Client: The target is an acyl carrier protein from an unclassified Streptomyces.

Target sequence: MTAQTAIDELIGRFARNSGRGTAPTEFADSEALVADLGFDSLDLVEFLAQIEEAWGFTIPDEDFTLDTFATVGAVRTYINARI

Starting antibody Fv: VH: DVQLQESGPSLVKPSQTLSLTCSVTGDSVSSKSVSWIRKFPGNRLEYMGYVYYNGGRLYNPSLKSRISITRDTSKNQYYLDLNSVTTEDTATYYCANSRFDYWGQGTLVTVSA VL: DIVLTQSPATLSVTPGNSVSLSCRASQSISQFVHWYQQKSHESPRLLIKFASQRISGIPSRFSGSGSGTDFTLSINSVETEDFGMYFCQQNVDFELTFGGGTKLEIK

In silico complex, binder last:
Amino acid sequence: MTAQTAIDELIGRFARNSGRGTAPTEFADSEALVADLGFDSLDLVEFLAQIEEAWGFTIPDEDFTLDTFATVGAVRTYINARI
Amino acid sequence: DVQLQESGPSLVKPSQTLSLTCSVTGDSVSSKSVSWIRKFPGNRLEYMGYVYYNGGRLYNPSLKSRISITRDTSKNQYYLDLNSVTTEDTATYYCANSRFDYWGQGTLVTVSA
Amino acid sequence: DIVLTQSPATLSVTPGNSVSLSCRASQSISQFVHWYQQKSHESPRLLIKFASQRISGIPSRFSGSGSGTDFTLSINSVETEDFGMYFCQQNVDFELTFGGGTKLEIK
Repeated sequence: MTAQTAIDELIGRFARNSGRGTAPTEFADSEALVADLGFDSLDLVEFLAQIEEAWGFTIPDEDFTLDTFATVGAVRTYINARI
Repeated sequence: DVQLQESGPSLVKPSQTLSLTCSVTGDSVSSKSVSWIRKFPGNRLEYMGYVYYNGGRLYNPSLKSRISITRDTSKNQYYLDLNSVTTEDTATYYCANSRFDYWGQGTLVTVSA
Repeated sequence: DIVLTQSPATLSVTPGNSVSLSCRASQSISQFVHWYQQKSHESPRLLIKFASQRISGIPSRFSGSGSGTDFTLSINSVETEDFGMYFCQQNVDFELTFGGGTKLEIK
């Protein structure tokens, strides 16, 4: 499984189907985790924890912010820089 | 079906550490994470923090300097430590699952000399 | 800090009448508001998630509405078992806070 495919599957577990009509299987880099995909605070924390488990790195406390993980593209960039 | 139960001392002296345990039984999938919440005598609720397999997260900023939330997944137990308590920490302490579908019964902790 | 202000602090109602409980946020929280009931000697019970989504098993007389900063929990035809405390709670942007609560009591 590619890193891109694994990232999209993980995002899909948390994303809410906010009136899209179909369940998304791919996500645009520009989609916001909160505003577009409906992540709440618990979704964000659990999502980042599952990233740590899946790719075996630790996200430092200073990076646990919405500025760091605002969009799908930011998530992809963060993970890809560390694998 | 998940059940949570808080345990620990009912009386703690000021400046000491308050230590509580949340014991979780039932469906193991829903027992991966626990939140701690407290209710003050005036009926105010305060979220304290959350623990997942990778440690405590989402701590209330007002408590961050003195709180630790940890776990022992082999025992399905989750721990709250609150350092340097004062009488203002007197409250009923609850544990709950991450989405608050299931709550423990609560345990009253009084901080008094 | 996102502050949730619940009003009124106490609401007295005769069973059979309908009531609305207010929760106002200090800044926009979209629809990330959840409502809880806590009766005497009980733990809180989740009623409504995401502003308007009633939890399975909660009576249809409970409903939630609102988005942004103003949210309402409505109880149509209040029953005697509905008396107790009601709290709103938000979880936006790595934060989780409760409102101060509304006490629903018999008139």

Consultant: The structures and binding effects discussed here may be plausible, but all are computed rather than measured.

Client: Numbering each chain sequentially, with H: for heavy, L: for light and no prefix for the target, what does H:R57V with L:N91K do?

Consultant: The pair is computed to be strongly unfavorable, so the starting design remains the reference. In that design, H:R57 in CDR-H2 forms a salt bridge with E52 and rests against V45 and F64, while L:N91 in CDR-L3 hydrogen-bonds to D40 and, through its backbone, to S41. The variant has no reliable pose, and either substitution could be responsible.

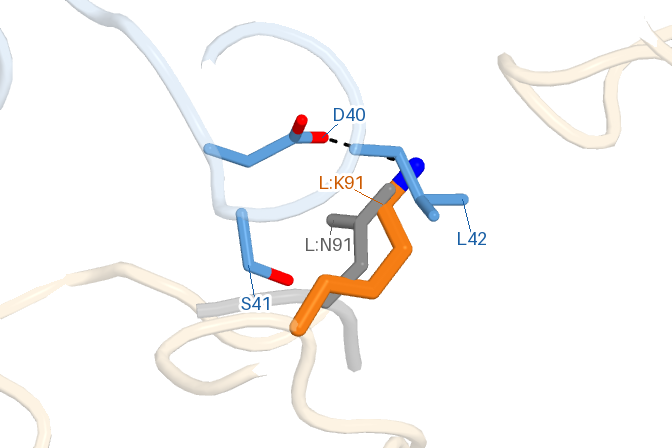
L:N91K beside D40, S41 and L42, with the old side chain gray, the new one orange and target residues blue. Each close-up shows one of several predicted models, with close polar atoms joined by dashes; a bond that most other predictions lack is treated as absent in the text.

Client: And H:R57T alone?

Consultant: This too is computed to be strongly unfavorable, and its placement on the target is uncertain. Threonine has neither arginine's charge nor its reach, so it probably cannot replace the E52 salt bridge or the nonpolar contacts.

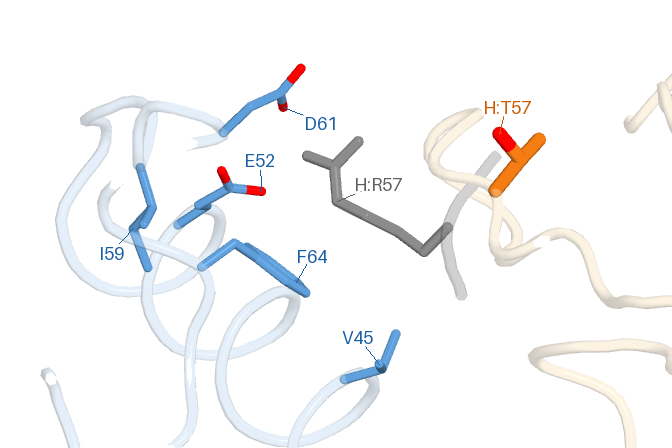
H:R57T with V45, E52, I59, D61 and F64.

Client: What about L:S30Y in CDR-L1?

Consultant: It is computed to be neutral and is not kept. Serine makes no lasting contact, whereas tyrosine reaches V34 and A35. However, H:Y53 lets go of A49 and H:R57 of V45, which may offset the gain.

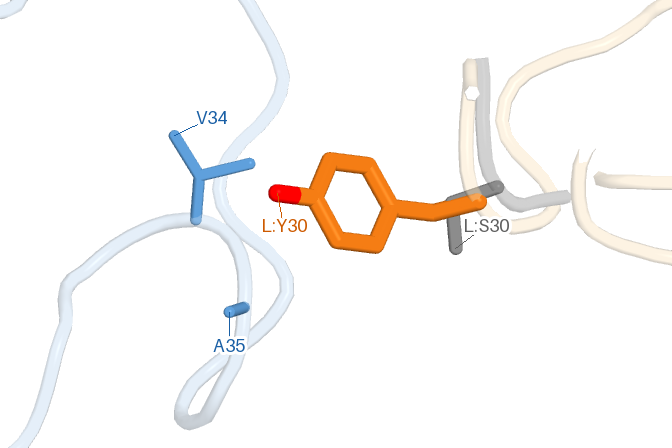
L:S30Y near V34 and A35.

Client: How does L:F50N in CDR-L2 fare?

Consultant: The prediction is essentially unchanged, and the reference stays. Phenylalanine lies against R16, a contact that asparagine gives up, and H:Y53 again loses A49. Neither contact seems essential.

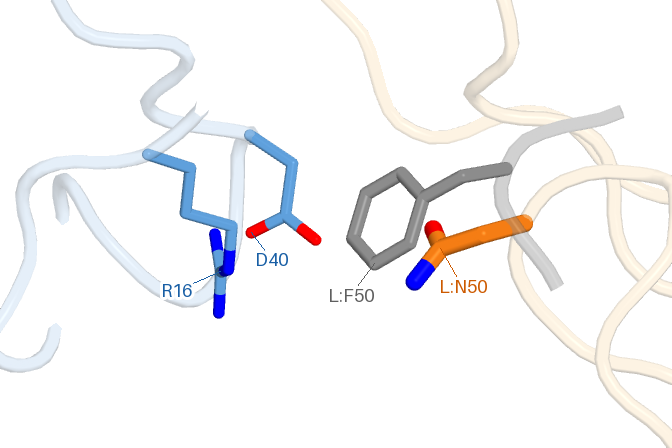
L:F50N with R16 and D40.

Client: What happens with L:F94Y?

Consultant: That substitution is computed to be unfavorable. L:F94 in CDR-L3 sits among L44, V45, L48, F64, T65 and L66, a mostly hydrophobic patch. The added hydroxyl may be hard to accommodate there, though the variant has no dependable pose to confirm it.

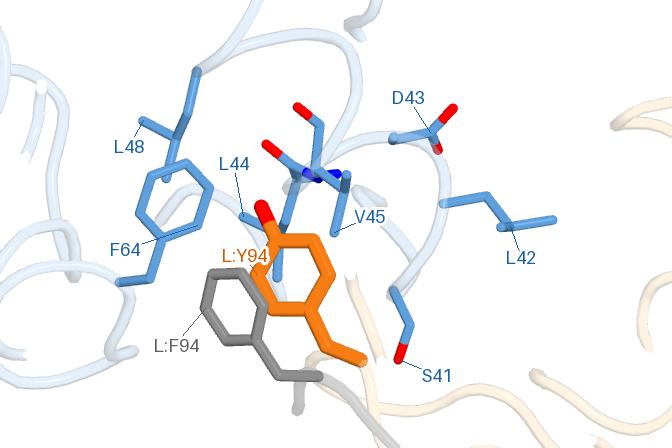
L:F94Y laid onto the earlier design's pose, with target residues including L44, V45, L48 and F64.

Client: And L:N91G?

Consultant: Glycine is computed to be strongly unfavorable, and no trustworthy pose emerges. It removes the side chain that meets D40, and its flexibility may also loosen the backbone that holds S41.

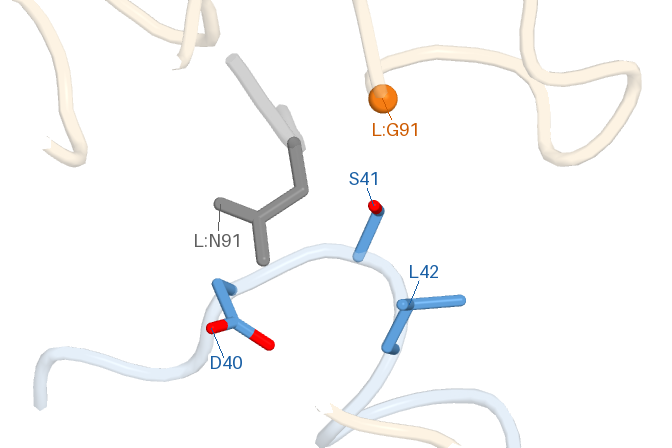
L:N91G beside D40, S41 and L42.

Client: What about L:N91T?

Consultant: Threonine is computed to be strongly favorable, and this variant becomes the reference. It preserves the hydrogen bonds to D40 and S41 and adds packing against L42. Nearby, L:F50 gains contact with D40, L:F94 with S41 and L:L96 with L42, although H:Y50 loses L42 and H:Y53 loses A49. A small side chain offering both a hydroxyl and a methyl appears to suit this spot, where an acid sits close to a leucine.

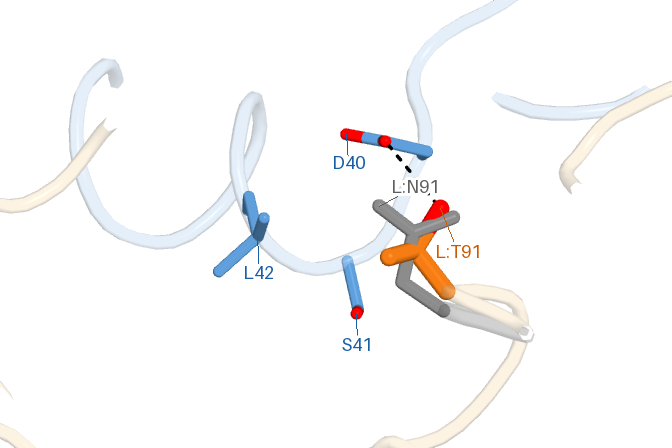
L:N91T with D40, S41 and L42.

Client: What do L:F50Q and L:F94D do together?

Consultant: They are computed to be strongly unfavorable and are dropped. Glutamine still touches R16 but loses D40. Aspartate hydrogen-bonds to S41 but abandons the ring's packing on L44, V45 and L66. L:T91 and L:D93 also each lose a backbone hydrogen bond to S41, while H:S98 gains a bond to E46. Putting a negative charge on a hydrophobic patch of an acidic target is a likely cost, but this pair does not isolate it.

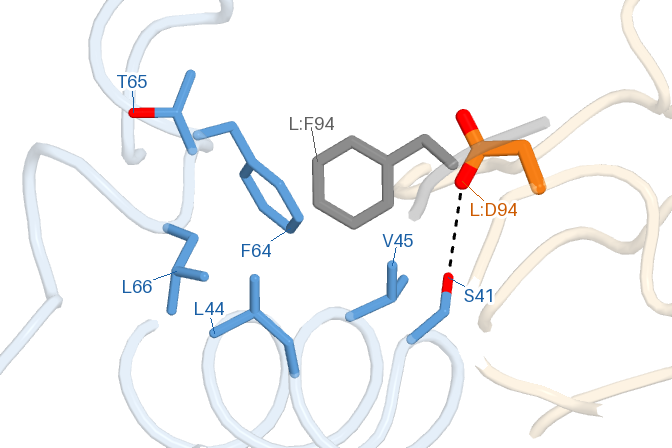
L:F94D with S41, L44, V45, F64, T65 and L66.

Client: How about L:V92L?

Consultant: Computed to be favorable, it is carried into the reference. Valine at this CDR-L3 position only grazes S41 and L66, and leucine brushes those and V34 as well. Such faint contacts do not really explain the improvement.

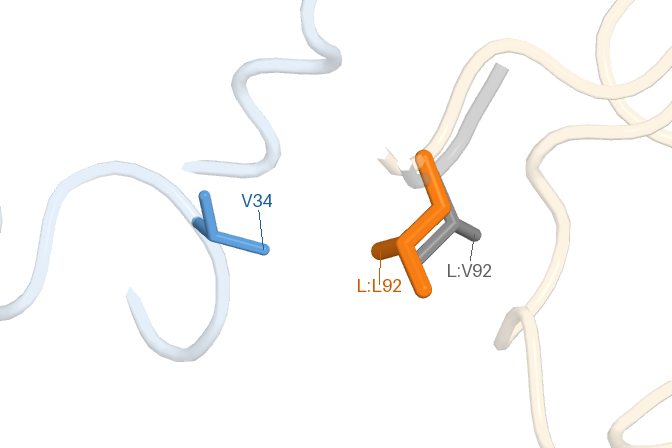
L:V92L near V34.

Client: And H:Y52W with H:Y53K, in CDR-H2?

Consultant: The combination is computed to be neutral, so neither is retained. Tryptophan keeps the packing on A49 and trades a hydrogen bond to E53 for one to the A49 backbone. Lysine hardly reaches E53, where tyrosine packs, and forms no salt bridge despite the opposite charges.

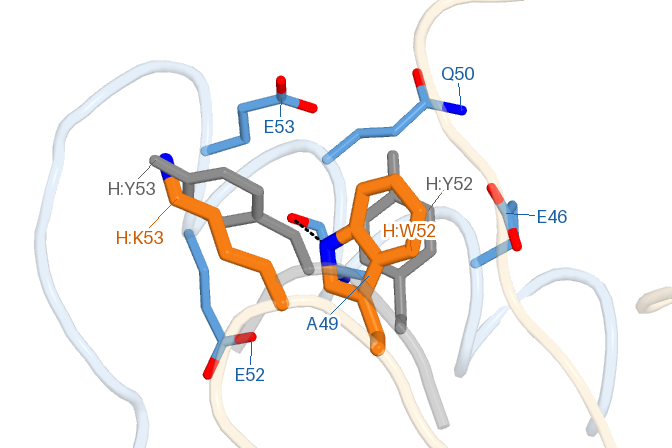
H:Y52W and H:Y53K with E46, A49, Q50, E52 and E53.

Client: What about H:G56R together with L:S30Y?

Consultant: This variant is computed to be favorable, and both substitutions join the reference. Where glycine in CDR-H2 has no stable contact, arginine forms salt bridges with E52 and D61, hydrogen-bonds to the I59 backbone and lies against F64. L:Y30 again covers V34 and A35. Elsewhere, H:Y52 gains V45 and E46 and H:N54 bonds to E52, while H:K32 loses its salt bridge to E53, and H:S33 and H:Y50 their bonds to E46. Since L:S30Y alone is neutral in the starting design, arginine is the likelier contributor, but it is not tested by itself.

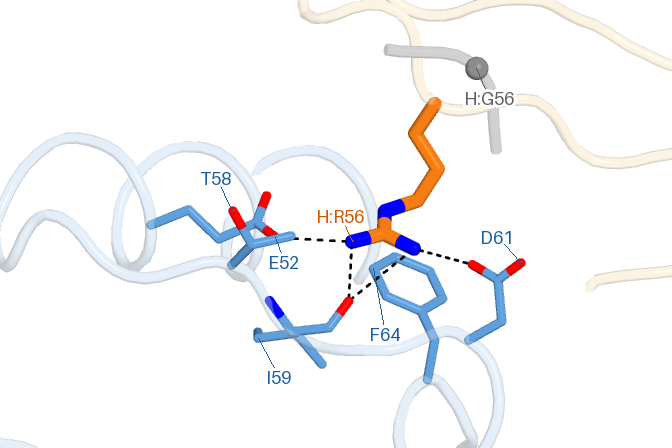
H:G56R with E52, T58, I59, D61 and F64.

Client: How do L:F50Q and L:T91K fare?

Consultant: Together they are computed to be strongly unfavorable, leaving the reference as it is. Glutamine exchanges packing on R16 for a hydrogen bond to the G38 backbone. Lysine keeps the backbone bonds to S41 and forms a salt bridge with D40, but loses L42. Meanwhile H:R99 loses its own salt bridge to D40, among other heavy-chain shifts. Lysine may therefore displace an existing charge pair instead of adding one, although the glutamine could share the blame.

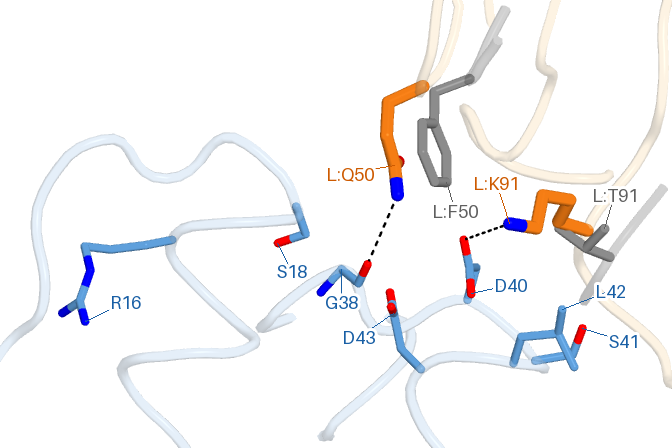
L:T91K and L:F50Q with target residues including R16, G38, D40, S41 and L42.

Client: What does H:Y53V do?

Consultant: Its effect is computed to be negligible, and it is not adopted. In this reference, tyrosine only skims E53, and valine makes no persistent contact, so there seems little to lose.

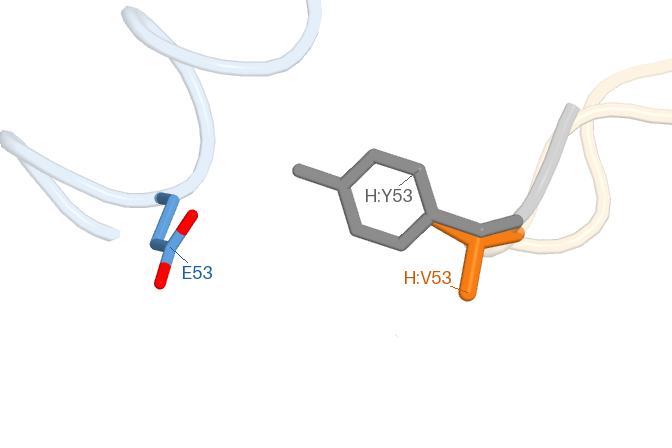
H:Y53V near E53.

Client: And H:Y50F in CDR-H2?

Consultant: The result is computed to be neutral, and tyrosine stays. Both rings rest on V45. The hydrogen bond to E46 is already absent in the reference, which may be why the hydroxyl is dispensable.

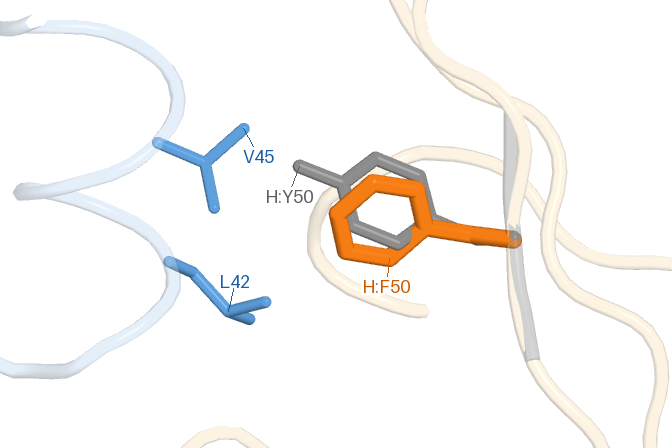
H:Y50F with L42 and V45.

Client: What about H:R99M with L:F94W?

Consultant: That pairing is computed to be strongly unfavorable and is set aside. H:R99 in CDR-H3, although close to the like-charged R16, forms salt bridges with D40 and D43 and packs on L42; methionine does none of this. Tryptophan keeps most of phenylalanine's contacts but loses L44. L:L92 also loses its backbone bond to S41, and H:Y52 its contact with V45. New packing on L42 and D40 by other residues apparently does not compensate. The missing salt bridges and the bulkier ring could each matter.

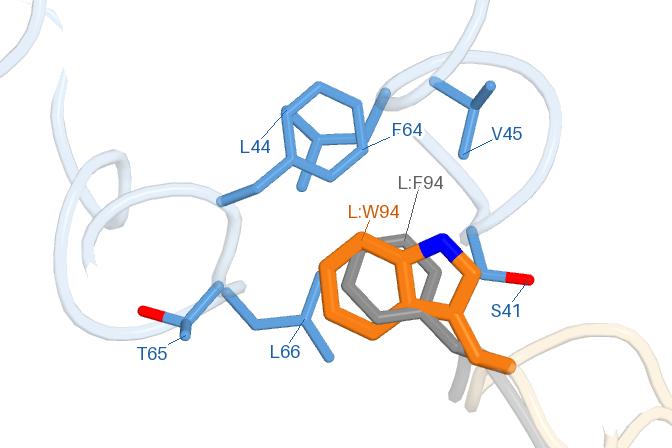
L:F94W with S41, L44, V45, F64, T65 and L66.

Client: How does H:F100Y in CDR-H3 compare?

Consultant: It is computed to be about equal to the reference and is not taken up. Tyrosine turns a glancing touch on L42 into packing, with no predicted benefit.

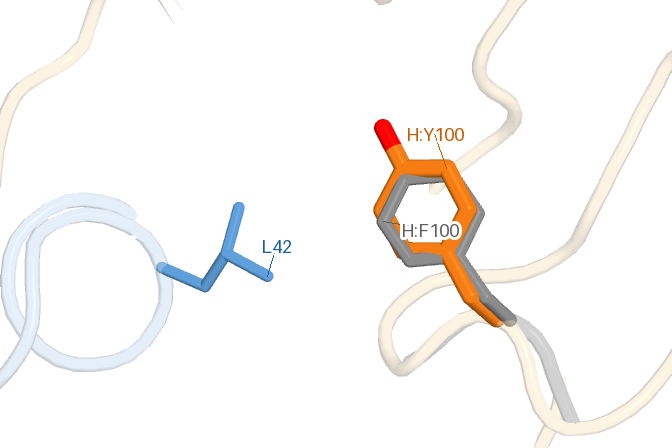
H:F100Y near L42.

Client: Which design is best overall?

Consultant: The one carrying H:G56R, L:S30Y, L:N91T and L:V92L. Relative to the start it is computed to be strongly favorable, and its interface is predicted with confidence.

Its sequence is: VH: DVQLQESGPSLVKPSQTLSLTCSVTGDSVSSKSVSWIRKFPGNRLEYMGYVYYNGRRLYNPSLKSRISITRDTSKNQYYLDLNSVTTEDTATYYCANSRFDYWGQGTLVTVSA VL: DIVLTQSPATLSVTPGNSVSLSCRASQSIYQFVHWYQQKSHESPRLLIKFASQRISGIPSRFSGSGSGTDFTLSINSVETEDFGMYFCQQTLDFELTFGGGTKLEIK

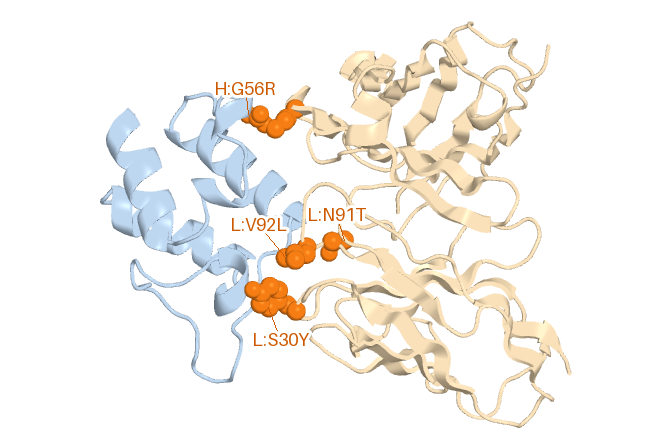
The whole final complex, with the target pale blue, the binder pale orange and side chains that differ from the start as orange spheres.

Client: So what does this target want from a binder?

Consultant: The predictions favor a close fit of CDR-L3 around D40, S41 and L42. Threonine at L:91 gives the clearest gain, hydrogen-bonding to D40 while packing on L42, and the backbone of L:91 to L:93 holds S41. Leucine is preferred over valine at L:92, for unclear reasons. Phenylalanine at L:94 covers the patch around L44, V45, F64 and L66, and L:Y30 and L:F32 add aromatic packing near V34.

They also favor arginines that reach the target's acids: H:R99 at D40 and D43, and H:R56 at E52 and D61, though both are changed only in pairs. H:R57 matters in the starting design but has no steady contact in the final one. Single substitutions at H:50, H:53, H:100 and L:50 make little predicted difference.

The predictions argue against glycine at L:91, tyrosine at L:94 and threonine at H:57. With less certainty, because they come only in pairs, they also disfavor lysine at L:91, aspartate or tryptophan at L:94, glutamine at L:50, valine at H:57 and methionine at H:99.